# Side-chain substitutions in a nanobody designed against a DUF4367 protein

The target was a DUF4367 domain-containing protein from Clostridiaceae.

Target sequence: MKKNASILLLIALAFTLLACKKDIPEAAYMDFITQLEEMNFSVNAEVTDKDILQGERRWLTVNETEHITVYLYDSGSSMEKDASNIDEGGTGYHNGNDSVEISWVSYPHFYKTDNIIILYVGEDETMIHALEDILGDQFAGYQG

Starting nanobody, numbered sequentially along the chain: EVQLVESGGGLVQAGGSLRLSCVASGIDVSTSSLAWYRQPPGNERDWVATINELYKAYADSVKGRFTVSRDNAKNTLYLQMNSLEPEDTATYYCWDDANKIWGQGTLVTVSS

Predicted complex (target, then binder):
Amino acid sequence: MKKNASILLLIALAFTLLACKKDIPEAAYMDFITQLEEMNFSVNAEVTDKDILQGERRWLTVNETEHITVYLYDSGSSMEKDASNIDEGGTGYHNGNDSVEISWVSYPHFYKTDNIIILYVGEDETMIHALEDILGDQFAGYQG
Amino acid sequence: EVQLVESGGGLVQAGGSLRLSCVASGIDVSTSSLAWYRQPPGNERDWVATINELYKAYADSVKGRFTVSRDNAKNTLYLQMNSLEPEDTATYYCWDDANKIWGQGTLVTVSS
Repeated sequence: MKKNASILLLIALAFTLLACKKDIPEAAYMDFITQLEEMNFSVNAEVTDKDILQGERRWLTVNETEHITVYLYDSGSSMEKDASNIDEGGTGYHNGNDSVEISWVSYPHFYKTDNIIILYVGEDETMIHALEDILGDQFAGYQG
Repeated sequence: EVQLVESGGGLVQAGGSLRLSCVASGIDVSTSSLAWYRQPPGNERDWVATINELYKAYADSVKGRFTVSRDNAKNTLYLQMNSLEPEDTATYYCWDDANKIWGQGTLVTVSS
């Protein structure tokens, strides 16, 4: 780089580094995992690519057999906005320009707290009761 | 070394049907998240449908007319397209989300 452009490049580089990644609060997510573990569930978590929802996605394997998806948002308001895009039955997602119809392989159960959305697709009553104890009522999906 | 090869495109009259195929190698279709996209002439690629272990999902513009499916024995993803409209004219692409790999595309032309 030429010397007379160095200060401008350094400022641009510093600005780029500072603005490169949003901080996504993880406290609620880690607390959720801790509560599952306190109830004697084993949890293995992976970061995975986004899907239909806008949040950063984590794929949890619970007791080696059940799977939970957690979506992390940069704020509670961002989470609530995306949660509002899910219809009551959990089979539609509409965010203004995008419209998606979903056919789940089992029963979807959507929960939300703080800056996260939690999705369980399944029928395991032990898992459903644990999620209700930690998170309260579903906001969308199969309501029984 | 992941490879996706689409076929089944062609010229069809409005109201007609086509089935597109996407033969995969280097991945196991039964455990993959795979999608169909389409690119109308002069436009961007638009998402059409996804299939994975949890769900099938469809863009609102194709719901009820298109069905995504897979044949695990043939390691092949399908898109059944019914009640075709001229607006469905596009090059259709298969997409593997995990590896970020596109197929070469297959052209579908729907005439009035």

All structures and effects on binding described here were computed, and none was measured experimentally.

## 1. K56H

The first design replaced K56, in the binder's CDR2, with histidine. The lysine formed a backbone-to-backbone hydrogen bond with S103, on a target strand. Predicted affinity was essentially unchanged, and the starting design remained the incumbent, the best so far. H56 kept the bond, which needs no particular side chain. Elsewhere, binder Y55 gained contact with target D51, while binder K100 lost its salt bridge to target D49.

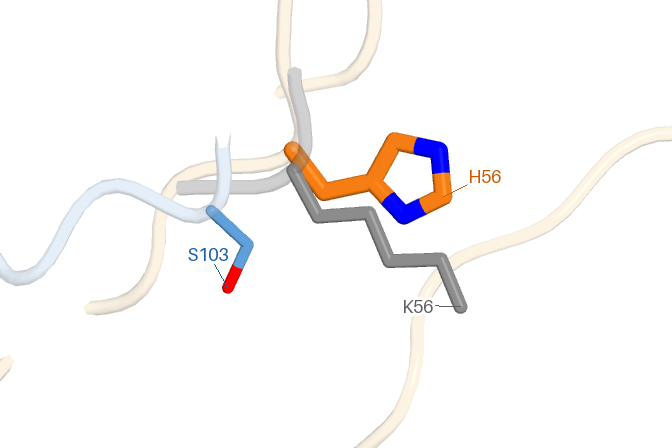
K56H beside target S103, with the old side chain in gray, the new one in orange and target residues in blue. These views use one predicted model apiece and draw its polar contacts as dashes; the text follows the consensus of the predictions, so the two can differ.

## 2. K56M

The same lysine, bonded through its backbone to target S103, was changed to methionine. This design was predicted to bind better and became the incumbent. M56 retained the bond and added no contact, leaving the gain unexplained. A flexible, nonpolar side chain may have suited the site better than lysine or histidine.

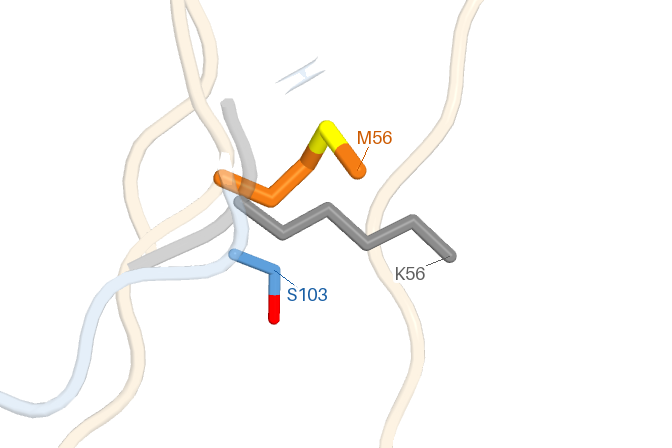
K56M beside target S103.

## 3. N52R

Binder N52, in CDR2, had no persistent contact with the target and was replaced by arginine. Predicted affinity rose, and the substitution was carried forward. In a shifted pose, R52 formed a salt bridge with target D49, hydrogen-bonded to the K50 backbone and lay against D51. Binder L54 and M56 also gained side-chain contact with target V105 and S103, respectively. A long, positive side chain probably suited this acidic loop well enough to offset the nearby positive charge of target R57.

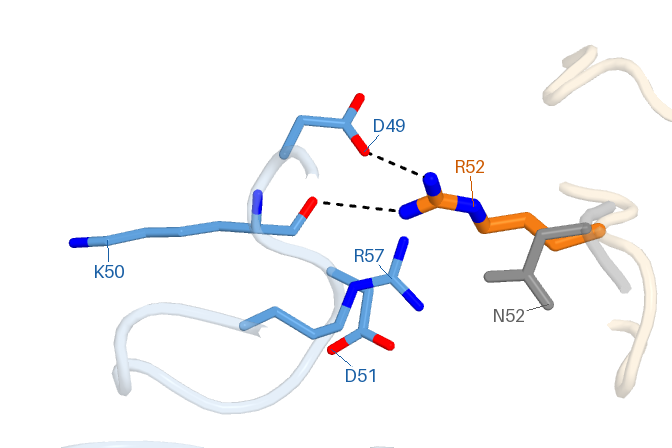
N52R with target D49, K50, D51 and R57.

## 4. Y55N

Asparagine was substituted for CDR2 residue Y55, whose ring rested against target I52, I102 and W104. The predicted effect was strongly negative, and the incumbent stood. The variant could not be placed reliably on the target. A small polar amide was probably unable to cover the hydrophobic patch that the ring had occupied.

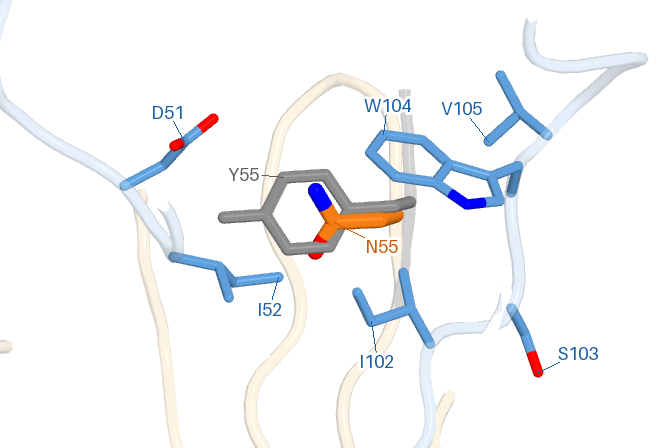
Y55N with target D51, I52 and I102 through V105.

## 5. R52N and D97Y

This design combined R52N with D97Y in CDR3. Binder R52 engaged the target's D49–D51 loop, while binder D97 lay close to the like-charged D49. The pair was predicted to bind far worse and was discarded. N52 made no lasting contact, and Y97 only grazed D49. The pose shifted, with binder L54 exchanging target V105 for W104. Loss of the salt bridge was a plausible cause, although this design could not separate the two substitutions.

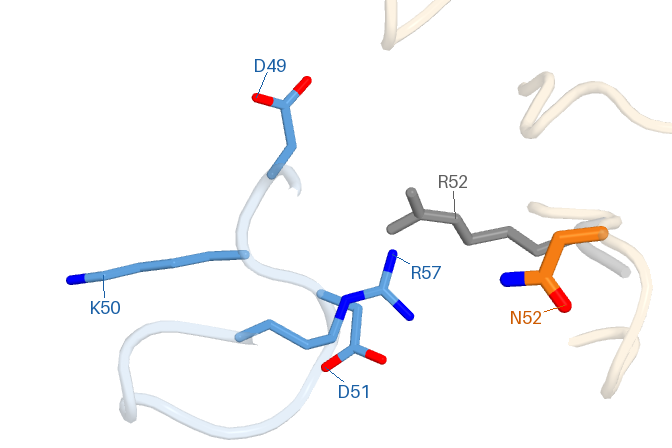
R52N with target D49, K50, D51 and R57.

## 6. L54F

Binder L54, in CDR2, was changed to phenylalanine. The leucine touched target W59, V105 and V121 and shared a backbone hydrogen bond with V105. Predicted affinity fell, so leucine was retained. F54 preserved the bond and the contacts with W59 and V105, but in a shifted pose it met target H67 instead of V121. The flat ring may have fitted this hydrophobic site less closely than the branched leucine.

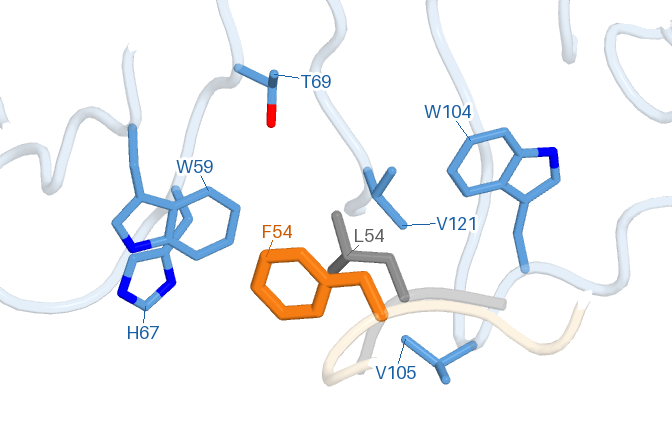
L54F with target W59, H67, T69, W104, V105 and V121.

## 7. Y58K

Lysine replaced CDR2 residue Y58, which was hydrogen-bonded backbone to backbone with target E101. The substitution was predicted to be harmless but offered no advantage, and it was not adopted. K58 kept the bond without forming a salt bridge to the glutamate, and binder M56 lost its side-chain contact with target S103. Position 58 appeared to contribute mainly through its main chain.

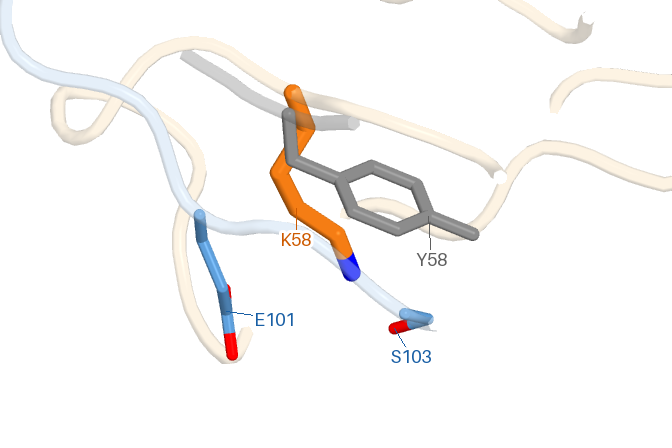
Y58K with target E101 and S103.

## 8. Y55E

Binder Y55, lying against target I52, I102 and W104, was next changed to glutamate. Predicted affinity decreased sharply, leaving the incumbent in place. No dependable binding geometry emerged. Besides removing the ring, the substitution would have brought a carboxylate to a hydrophobic patch near the acidic target D51, and both changes were probably unfavorable.

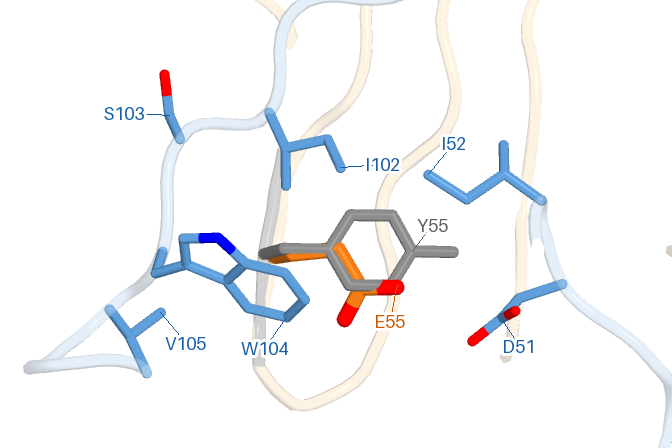
Y55E with target D51, I52 and I102 through V105.

## 9. L54W

Tryptophan was introduced at binder position 54, where leucine contacted target W59, V105 and V121. The design was predicted to bind worse and was set aside. W54 kept the backbone bond to V105 and spread across target W59, H67, I68, T69, W104, L119 and V121, so broader contact did not translate into a better outcome. Together with L54F, this suggested that the site preferred a compact aliphatic group to an aromatic ring.

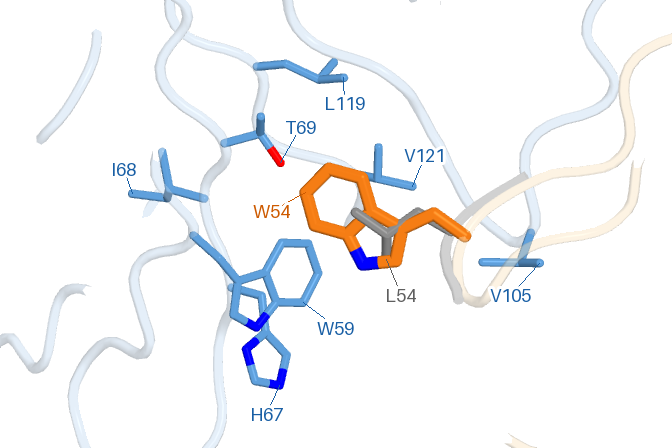
L54W with target W59, H67, I68, T69, V105, L119 and V121.

## 10. E53L and A98S

Binder E53 in CDR2, which leaned on target W59, became leucine, and A98 in CDR3, which had no regular target contact, became serine. The predicted effect was positive, and this design became the incumbent. The pose shifted, with L53 still against W59 and S98 still unengaged. A nonpolar neighbor might suit the tryptophan better than a carboxylate, but neither substitution could be credited from this comparison alone.

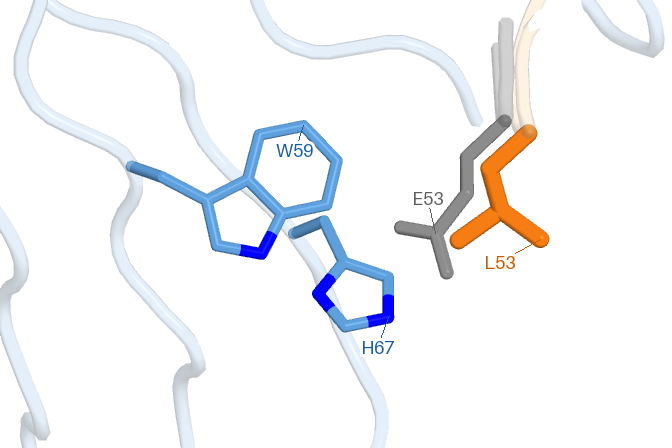
E53L with target W59 and H67.

## 11. Y55H

Histidine took the place of binder Y55, the residue covering target I52, I102 and W104. This substitution was predicted to be very harmful and was rejected. The position of the binder on the target became uncertain. Aromatic character alone was apparently insufficient, perhaps because imidazole is smaller and more polar than the tyrosine ring.

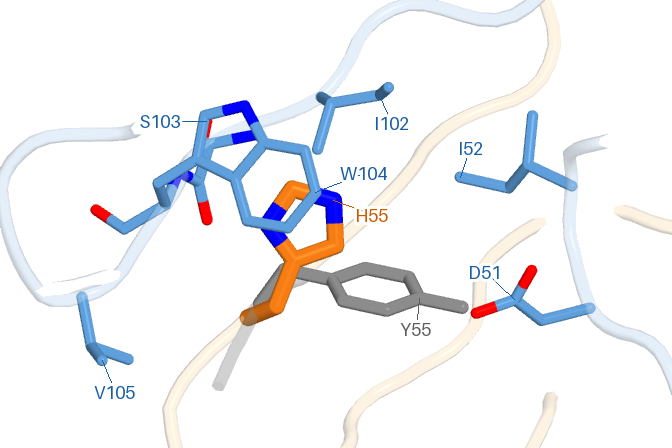
Y55H, laid onto the earlier design's pose, with target D51, I52 and I102 through V105.

## 12. D97Y

Binder D97, whose negative charge sat near target D49, was changed to tyrosine on its own. Predicted affinity increased, making this the new incumbent. Y97 made only marginal contact with D49, but binder R52 regained its salt bridge to that residue, which had lapsed in the previous incumbent. A hydrogen bond from binder D60 to target S99 was lost. The benefit probably came from relieving charge repulsion more than from the new ring. The result also pointed to R52N as the source of the decline in design 5.

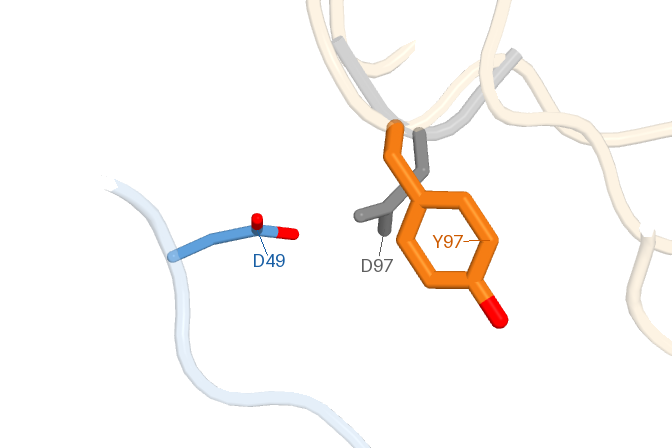
D97Y beside target D49.

## 13. Y55A and M56S

Two adjacent CDR2 residues were shortened, Y55 to alanine and M56 to serine. By this stage Y55 hydrogen-bonded to target D51 as well as touching I52, I102 and W104, while M56 met target S103 through both backbone and side chain. Predicted affinity fell steeply, and neither substitution was kept. The modelled complex had no trustworthy arrangement. Earlier results at position 55 made the missing tyrosine a likely cause, although the share due to M56S was unknown.

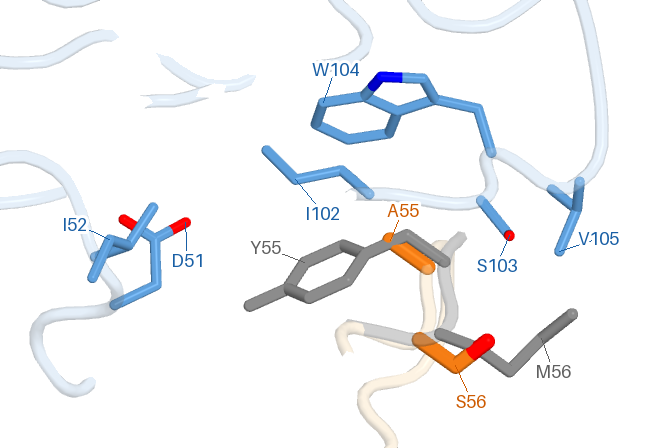
Y55A and M56S with target D51, I52 and I102 through V105.

## 14. L53E

Binder L53, which now touched target W59 and H67, was returned to glutamate, with S98 left in place. The design was predicted to bind worse, and the incumbent was retained. E53 still reached W59 but no longer touched H67. This reversal isolated a contribution from leucine in the pair tested in design 10, probably because a nonpolar side chain lay more favorably against the two rings.

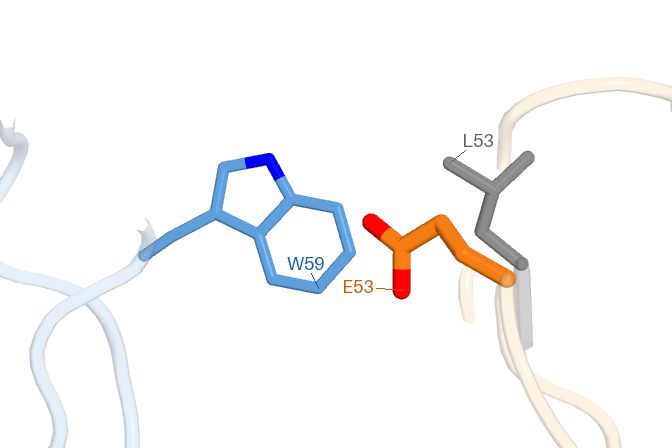
L53E beside target W59, with the old binder laid onto the new pose.

## 15. R52H

Histidine replaced binder R52, which formed a salt bridge with target D49 and lay near target R57. The predicted effect was large and negative, so arginine stayed. No credible bound orientation was obtained. Being shorter and mostly uncharged at neutral pH, histidine presumably could not reproduce the pairing with D49.

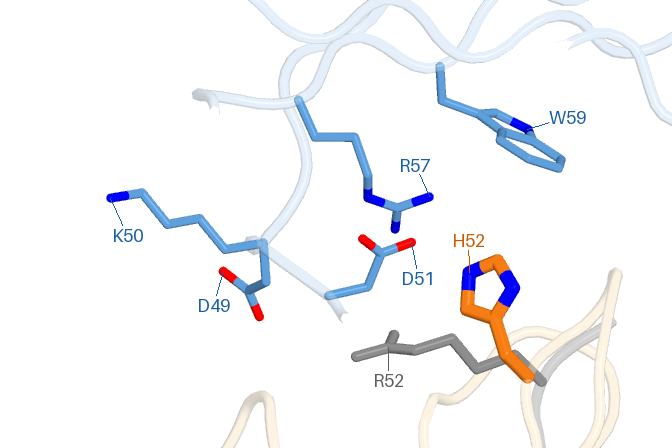
R52H with target D49, K50, D51, R57 and W59.

## 16. R52N and M56A

This design changed binder R52, the partner of target D49, to asparagine, and binder M56, which rested on target S103, to alanine. Predicted affinity decreased greatly, and the incumbent was unchanged. N52 had no stable partner, and A56 kept only the backbone bond to S103. As in design 5, binder L54 traded target V105 for W104. Both substitutions removed contacts, so either could have contributed.

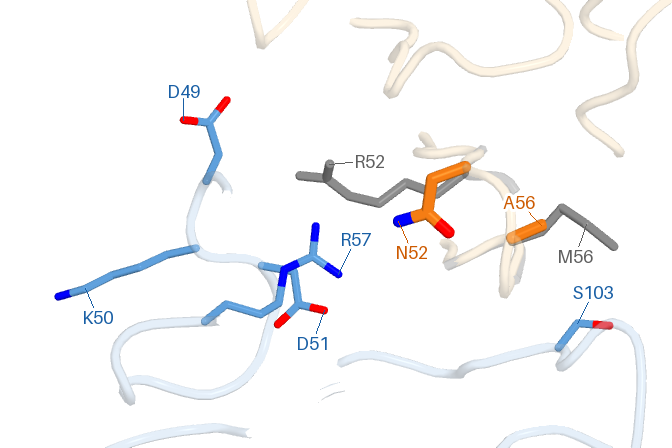
M56A and R52N with target D49, K50, D51, R57 and S103.

## 17. R52N

Binder R52, salt-bridged to target D49, was changed to asparagine with no accompanying substitution. The design was predicted to bind far worse and was not carried forward. N52 again failed to engage the target, and binder L54 lost its side-chain contact with target V105. R52N was therefore sufficient for a large predicted loss, and the cost of M56A remained unresolved. The arginine probably both supplied a charge pair and helped seat the neighboring CDR2 residues.

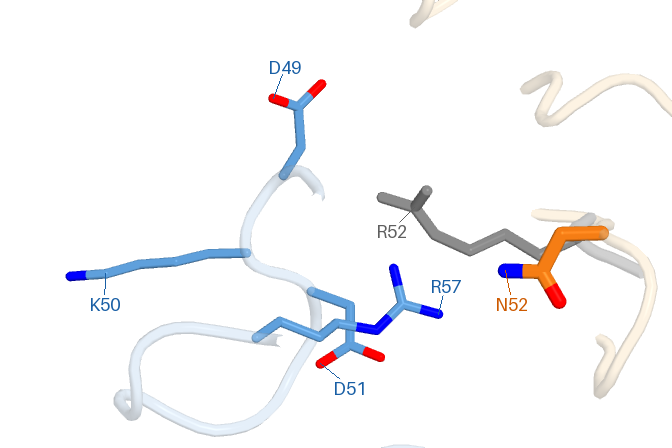
R52N with target D49, K50, D51 and R57.

## The final design

The best design overall was design 12, which carried N52R, E53L, K56M, D97Y and A98S. It was predicted to bind far better than the starting nanobody, and its interface was modelled with confidence.

Final sequence: EVQLVESGGGLVQAGGSLRLSCVASGIDVSTSSLAWYRQPPGNERDWVATIRLLYMAYADSVKGRFTVSRDNAKNTLYLQMNSLEPEDTATYYCWDYSNKIWGQGTLVTVSS

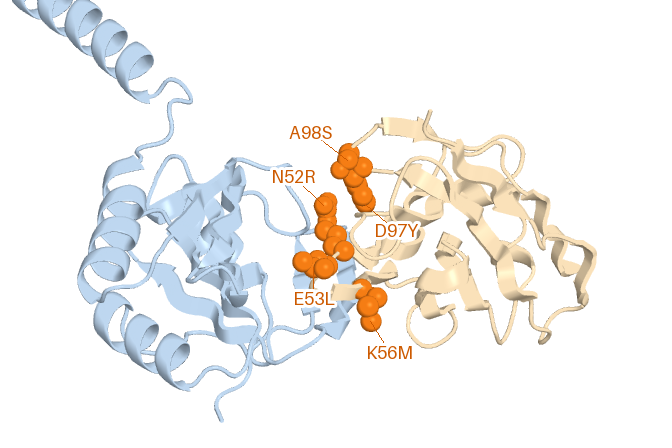
The whole final complex, with the target in pale blue, the binder in pale orange and side chains that differ from the start as orange spheres.

## What the predictions favored against this target

The predictions favored an interface centered on CDR2, with the binder backbone at positions 54, 56, 58 and 60 hydrogen-bonded to target V105, S103, E101 and S99, respectively. Framework residues W47 and K63 added contacts with target V100 and E101 but were never varied.

Two binder side chains mattered most. Position 55 called for tyrosine, covering target I52, I102 and W104 and hydrogen-bonding to D51, although phenylalanine and tryptophan were not tested. Position 52 called for arginine, with the length and charge to pair with target D49.

Around these, the predictions favored leucine at binder position 53 against target W59 and H67, leucine at 54 among target W59, H67, V105 and V121, and methionine at 56 beside target S103. Tyrosine was preferred to aspartate at 97, position 58 tolerated lysine, and no separate benefit was established for S98.

The features to avoid, according to the predictions, were smaller or more polar residues at binder position 55, short uncharged residues at 52, bulky aromatic rings at 54, and acidic side chains at 53, against target W59, or at 97, near target D49.